Side-chain choices for a nanobody against a nucleotidyltransferase domain-containing protein

The starting design is a 123-residue nanobody that sits against a helix of its target, a nucleotidyltransferase domain-containing protein, and reaches the loop that follows it. All structures and binding effects here are computed, with no experimental measurement behind them. Residues are numbered sequentially along each chain, not by an antibody scheme.

Target sequence: MEHQEIWLNEEKFGLSKKEILKINSVFEKFPQVQKVVIFGSRVKGNYKKYSDIDLTLIGENISQKTLYNIQLSLDDLYLPYVFDINIKEKITNSEFVDHIERVGLVFYQNNQ

Starting design: QVQLVETGGGLVQPGGSLRLSCTASGFTFSDYSMNWVRQAPGKGLEWLSGITRRGGSTYYVDSVKGRFTISRDNAKNTLYLQMNSLQPDDTAVYFCARRARGGGGGLDGFDYWGQGTQVTVSS

This is the structural model for those sequences.
Amino acid sequence: MEHQEIWLNEEKFGLSKKEILKINSVFEKFPQVQKVVIFGSRVKGNYKKYSDIDLTLIGENISQKTLYNIQLSLDDLYLPYVFDINIKEKITNSEFVDHIERVGLVFYQNNQ
Amino acid sequence: QVQLVETGGGLVQPGGSLRLSCTASGFTFSDYSMNWVRQAPGKGLEWLSGITRRGGSTYYVDSVKGRFTISRDNAKNTLYLQMNSLQPDDTAVYFCARRARGGGGGLDGFDYWGQGTQVTVSS
């Protein structure tokens, strides 16, 4: 009945809409990031309240320095989560890549 | 009153190892991401490595990746750099630096620096 309040309080991956908007505002500052995929416990639904947020970044020419700047920007949100981020194309463990591809869900997509 | 004090530098032979420490005081250490930077003789400052507030993520310049390991102990207000497989071109003064909140990951985003510790790699 109160759809606006429900919408603002909707949780996805154990995160509020407001938290997701804050996190996505970071990715919007980095045009090299084309897509972000979430995996791990927050996709499986067995996370604890403050479980890590496991993200893999997909895009062109994401350098280690760019990854660091993304991490720092997420850190500056002062949310109560640890962000574990990586660059998909630089993952060397094939079992890990297969896992992300099988179970991962789109968290952010740059459509511009 | 913010202080960052590096220790653990010294003379080491090529292929050797050193562990640098940086003891922080005058601020809430666990609220800040921390960095290691070096300056070789006659060269500019080179960012080497960074670590997030809670130590969950670490980052390295390509030239030290696999050889150097950054870590922190927030209970002891101490930042570390384990340096393995040292070579003569690792000879430099090594600085601990605090990143200002909201600053970038580049050197101009660091607001407090230690005095530095000399590392010399020579046979």

Target Y68 lies at the center of the site, hydrogen bonded to binder N35 and flanked by binder W47 and Y59. The binder's T52, S57 and Y59, in CDR2, gather around target Q71. Farther along the helix, binder R53 and R99 form salt bridges with target D75 and D76, respectively. Each variant makes one swap in the incumbent, the best design so far, and is compared with it.

The first swap, R53->K, changes the CDR2 arginine that pairs with target D75 and rests against target Y78. Predicted binding is essentially unchanged, and the starting design remains the incumbent. The lysine finds no lasting partner, and binder S57 lets go of target Q71, which suggests that these contacts contribute little in this setting.

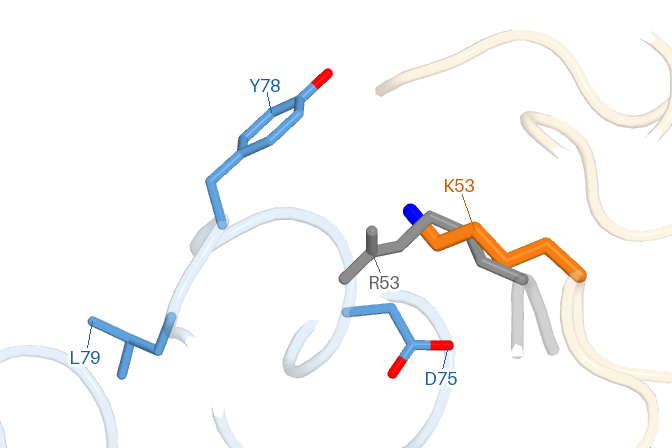
R53->K is shown with target D75, Y78 and L79, with the old side chain in gray, the new one in orange and target residues in blue. Each close-up shows one of several predicted models, with close polar atoms joined by dashes; the discussion ignores those that don't recur across predictions.

In CDR1, N35->L replaces the asparagine that hydrogen bonds to target Y68. This variant underperforms in silico and is set aside. It cannot be placed reliably on the target, so its contacts are unknown. Leucine is close to asparagine in size but has no polar group, making loss of the hydrogen bond a plausible cause.

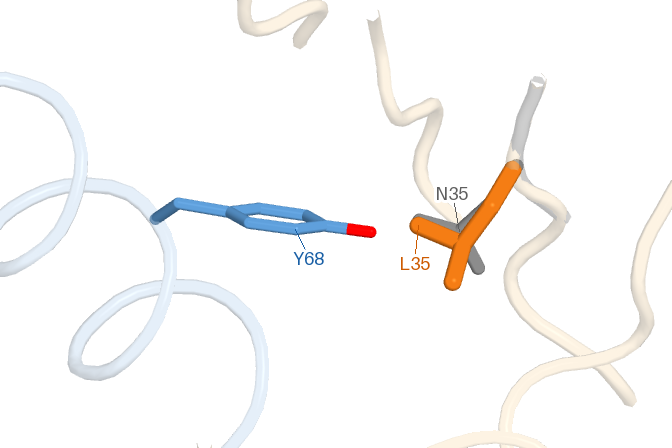
N35->L is shown beside target Y68, with the variant laid onto the earlier design's pose.

G55->R puts a long, positively charged side chain on a CDR2 glycine that has no consistent contact with the target. Predicted binding is improved, and the variant becomes the incumbent. The arginine forms a salt bridge with target D52 and lies against target V82. This reach beyond the helix appears to outweigh the loss of contacts from binder S57 to target Q71 and from binder G105 to target N69. Binder T52 also settles against target Y68.

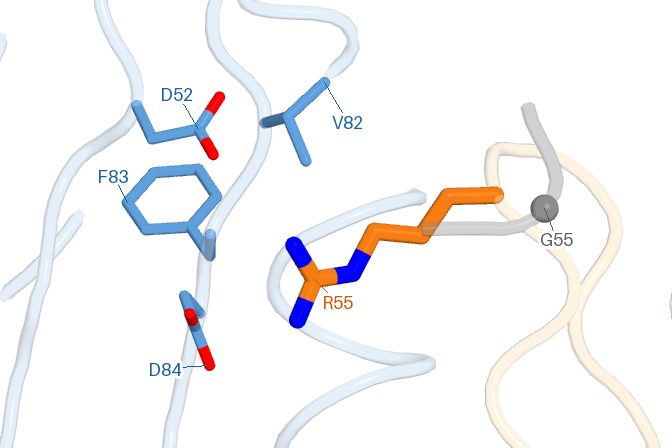
G55->R is shown with target D52, V82, F83 and D84.

S33->H enlarges a CDR1 serine that only grazes target Y68 and L72. The variant ranks far worse, and no dependable binding pose emerges. The ring may be hard to accommodate among the neighboring side chains, but there are no reliable contacts to confirm this.

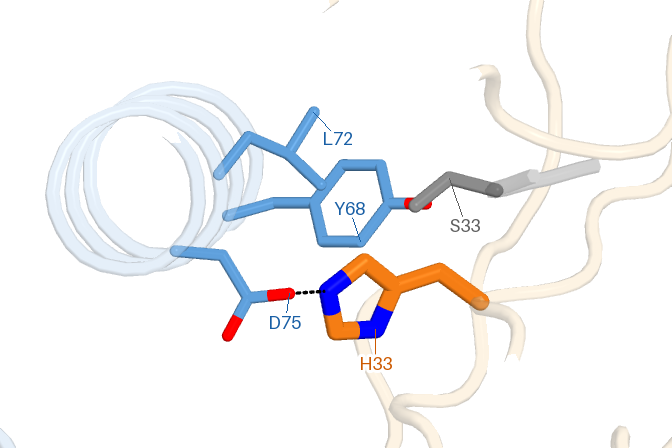
S33->H is shown with target Y68, L72 and D75.

N35->W returns to the asparagine that, in the incumbent, both bonds to and leans on target Y68. The swap is predicted to destabilize the complex severely, and the binder's placement is uncertain. Tryptophan probably cannot reproduce the amide's hydrogen bond geometry, and its bulk may crowd the tyrosine as well.

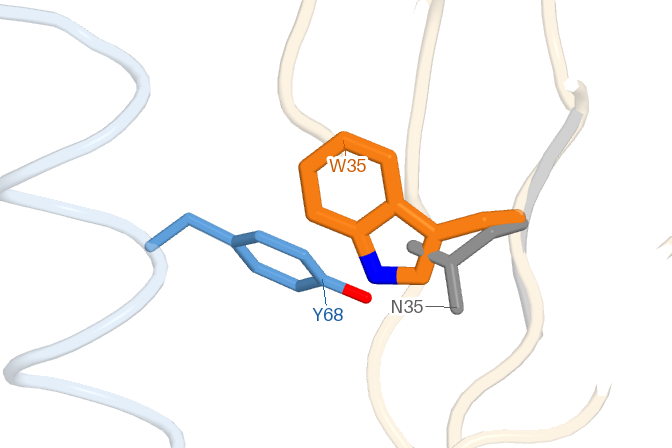
N35->W is shown beside target Y68, with the variant superimposed on the earlier design's pose.

Y59->A removes the CDR2 aromatic ring that spans target L67, Y68 and Q71. Predicted binding is reduced. Alanine reaches only target Y68, which loses its hydrogen bond to binder N35 and its packing with binder W47. New backbone hydrogen bonds from binder D31, I51 and R53 do not compensate, so the ring probably both covers the helix and helps position its neighbors.

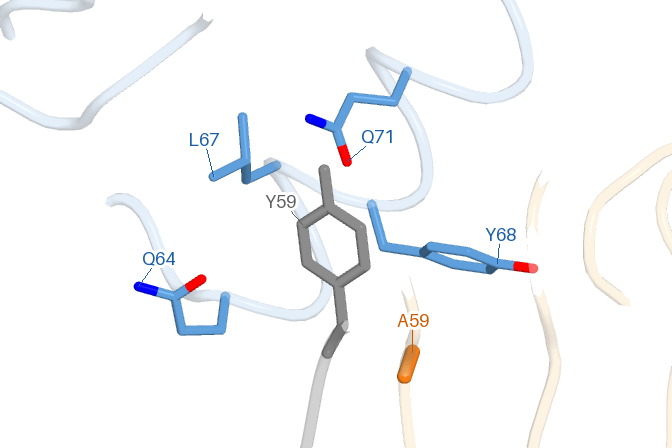
Y59->A is shown with target Q64, L67, Y68 and Q71.

I51->L changes the branching of a CDR2 residue in marginal contact with target Y68. The swap is predicted to be harmless, but brings no gain and is not kept. Leucine is just as peripheral, as expected if this side chain mainly serves the nanobody's own fold.

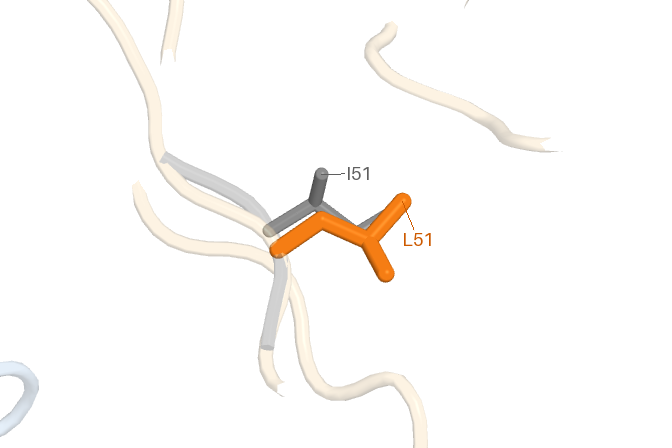
I51->L is shown with no target residue near enough to draw.

In CDR3, G105->E gives an acidic side chain to a glycine that brushes target K65 and N69. The variant outperforms the incumbent in silico and replaces it, so R55 and E105 both go forward. The glutamate nestles against target F30 and N69. No salt bridge appears, so the benefit likely comes from added surface contact more than from charge pairing.

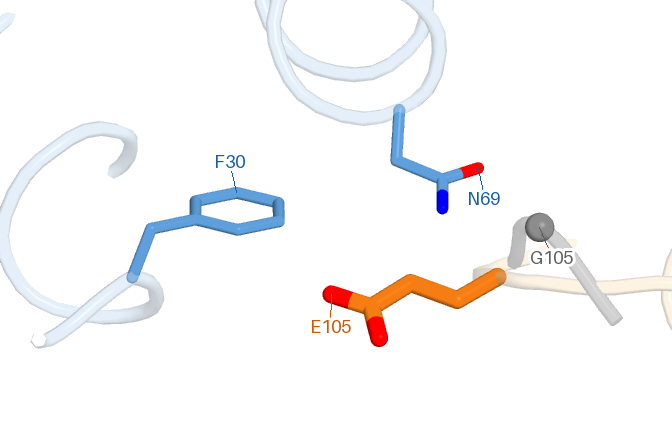
G105->E is shown with target F30 and N69.

T58->Y places an aromatic ring at a CDR2 position that skims target Q64. This variant ranks worse. The tyrosine engages that glutamine no more than threonine does, and a hydrogen bond that the incumbent makes from binder R54 to the backbone of target Y81 disappears. A small disturbance of CDR2 could be responsible, though the local contacts offer no explanation.

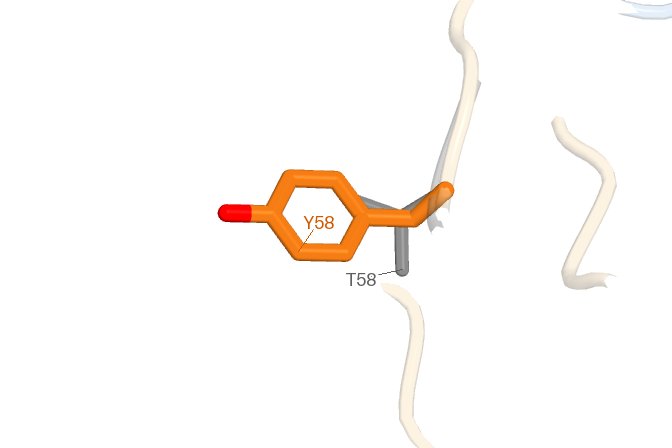
T58->Y is shown with no target residue within drawing distance.

R55->G restores the original glycine in place of the arginine that meets target D52 and V82. Predicted binding is greatly reduced. Those contacts vanish, binder R54 releases the backbone of target Y81, and binder T52 moves from target Y68 to Q71. The reversal supports the view that the arginine anchors this side of CDR2, even with E105 present.

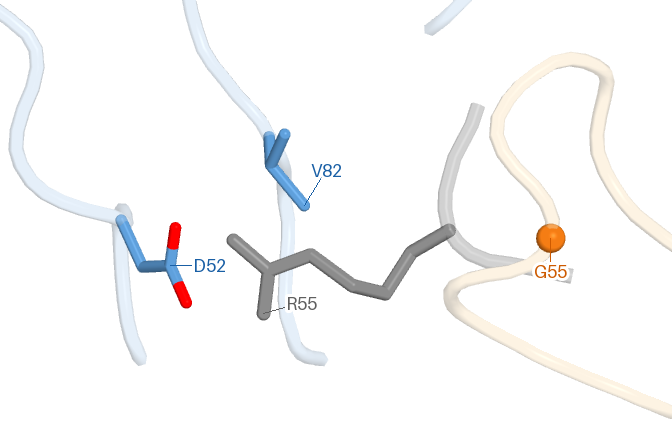
R55->G is shown with target D52 and V82.

R99->H alters the CDR3 arginine that lies along target L72 and pairs with target D76. The swap is predicted to be harmful. Histidine keeps the leucine contact but loses the aspartate, probably because it is shorter and mostly uncharged.

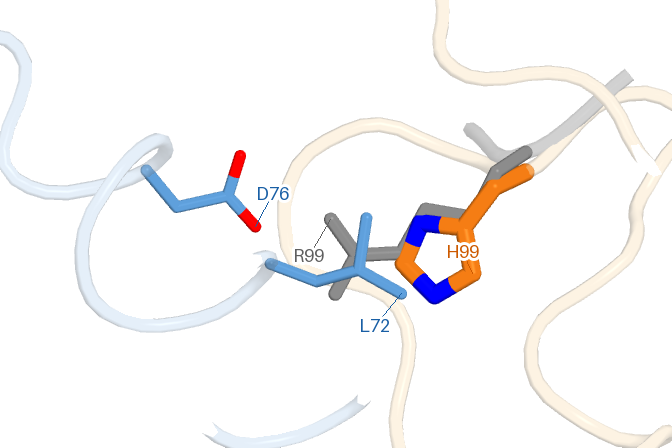
R99->H is shown with target L72 and D76.

N35->Q keeps the amide that bonds to target Y68 and extends the side chain by one methylene group. The variant underperforms in silico. Glutamine makes only glancing contact with the tyrosine, and binder R101 no longer rests on target Y78. Together with the leucine and tryptophan results, this suggests that position 35 needs a polar group at just the right distance.

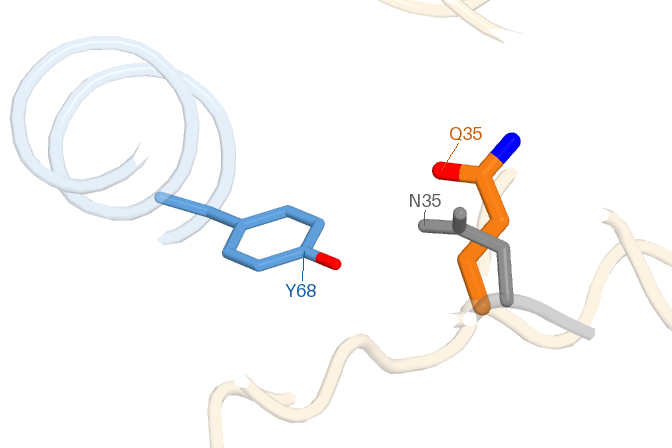
N35->Q is shown beside target Y68.

M34->G strips the side chain from a CDR1 residue that scarcely meets target Y68. The variant ranks about level with the incumbent and is not adopted. The glycine backbone and binder S33 now hydrogen bond to target Y68, while binder R99 trades its salt bridge with target D76 for a hydrogen bond to target N69. Binder R101 also loses a hydrogen bond to target Y78, and the gains and losses seem to cancel.

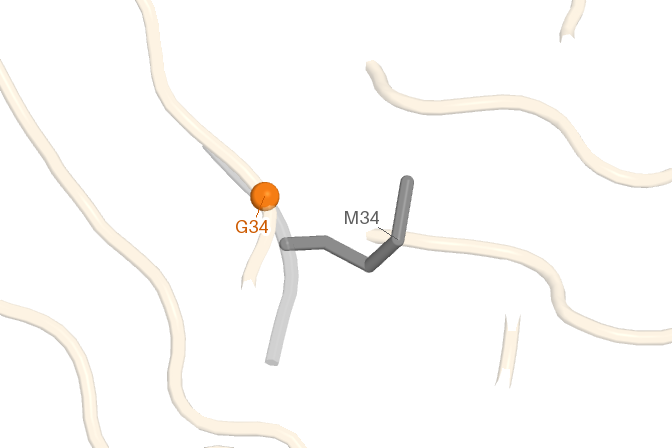
M34->G is shown with no target residue close enough to include.

T52->L substitutes a larger, nonpolar side chain for the CDR2 threonine that sits against target Y68. The swap is predicted to stabilize the complex, and it joins R55 and E105 in a new incumbent. Leucine contacts target Y68, Q71 and L72, probably filling the space along the helix more completely. Binder R53 moves from the backbone of target D75 to a salt bridge with its side chain, and the backbone of binder G106 bonds to target N69, although some contact with target Y78 is lost.

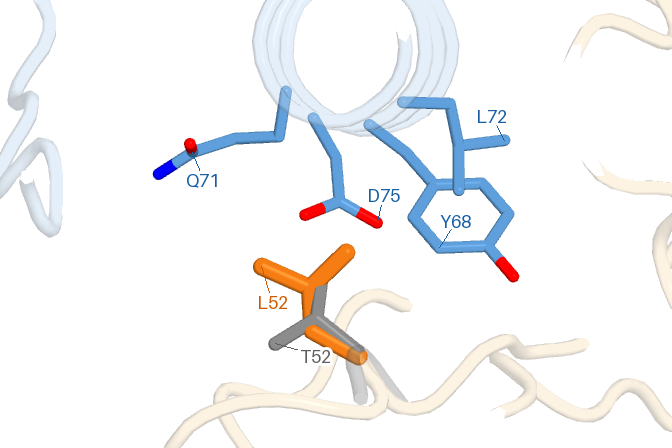
T52->L is shown with target Y68, Q71, L72 and D75.

S33->H is now made in this incumbent, where the serine still lies at the fringe of target Y68 and L72. Predicted binding is about the same, so serine stays. Histidine fits against target L72 and D75 and hydrogen bonds to the latter, but binder L52 loses target L72, and binder R54 and G106 give up hydrogen bonds. The contrast with its earlier large penalty shows that a swap's effect depends on its background. Both L52 and E105 have arrived since then, so neither alone can be credited.

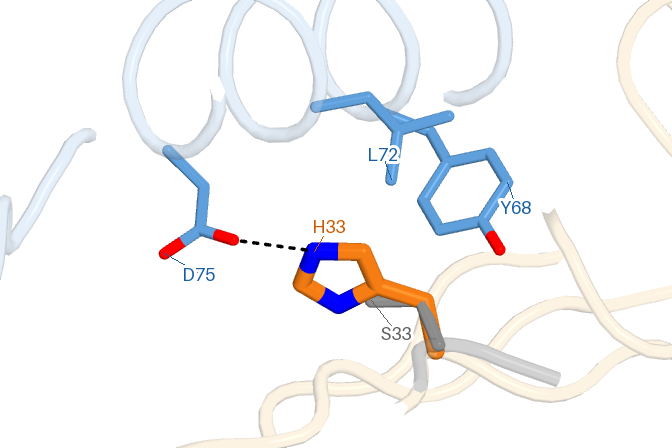
S33->H is shown in close-up with target Y68, L72 and D75.

R99->Y exchanges the arginine touching target L72 and D76 for a neutral aromatic residue. The swap is predicted to be harmless, and the incumbent stands. Tyrosine contacts both residues and hydrogen bonds to the aspartate, while binder G106 loses its bond to target N69. Set beside the histidine result, this suggests that reaching target D76 matters more than carrying a positive charge.

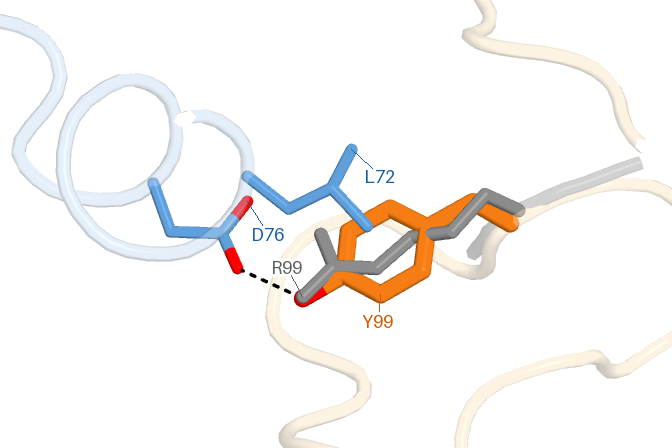
R99->Y is shown with target L72 and D76.

G50->I adds a branched side chain to a CDR2 glycine in faint contact with target Y68. The variant ranks far worse. Isoleucine does press against the tyrosine, but the binder shifts, separating its N35 from target Y68 and its W47 from target K65. New contacts with target D75 and Y78 do not make up for this. Glycine probably leaves room that the tyrosine needs.

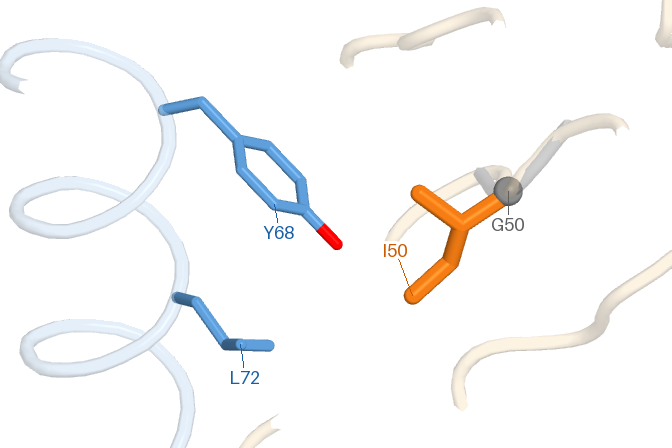
G50->I is shown with target Y68 and L72, with the old binder laid onto the new pose.

The best design overall carries T52->L + G55->R + G105->E. It ranks far better than the starting design, and its interface is predicted with confidence.

Final design: QVQLVETGGGLVQPGGSLRLSCTASGFTFSDYSMNWVRQAPGKGLEWLSGILRRRGSTYYVDSVKGRFTISRDNAKNTLYLQMNSLQPDDTAVYFCARRARGGGEGLDGFDYWGQGTQVTVSS

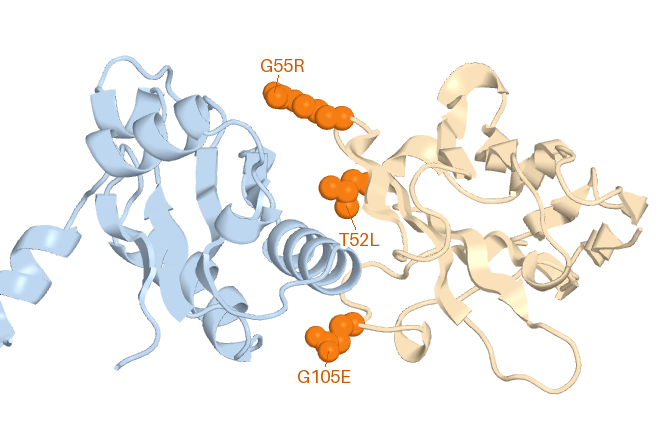
The whole final complex is shown with the target in pale blue, the binder in pale orange and the side chains that differ from the start as orange spheres.

The predictions favor a binder that surrounds target Y68 without crowding it. On the binder, that means a short amide at position 35, glycine at 50, the aromatic rings of W47 and Y59 alongside, and a leucine at 52 that extends the packing to target Q71 and L72. Around this center, they favor arginine at binder position 55 for target D52 and V82, and a side chain such as glutamate at 105 for target F30 and N69. Binder position 99 should cover target L72 and make a polar contact with target D76, as arginine and tyrosine both do.

Binder positions 34, 51 and 53 tolerate the swaps tried, while histidine at 33 is tolerated in one background and heavily penalized in another. The changes to avoid, by these predictions, are a longer or nonpolar residue at 35, added bulk at 50, tyrosine at 58, histidine at 99, and removal of the large side chains at 55 and 59.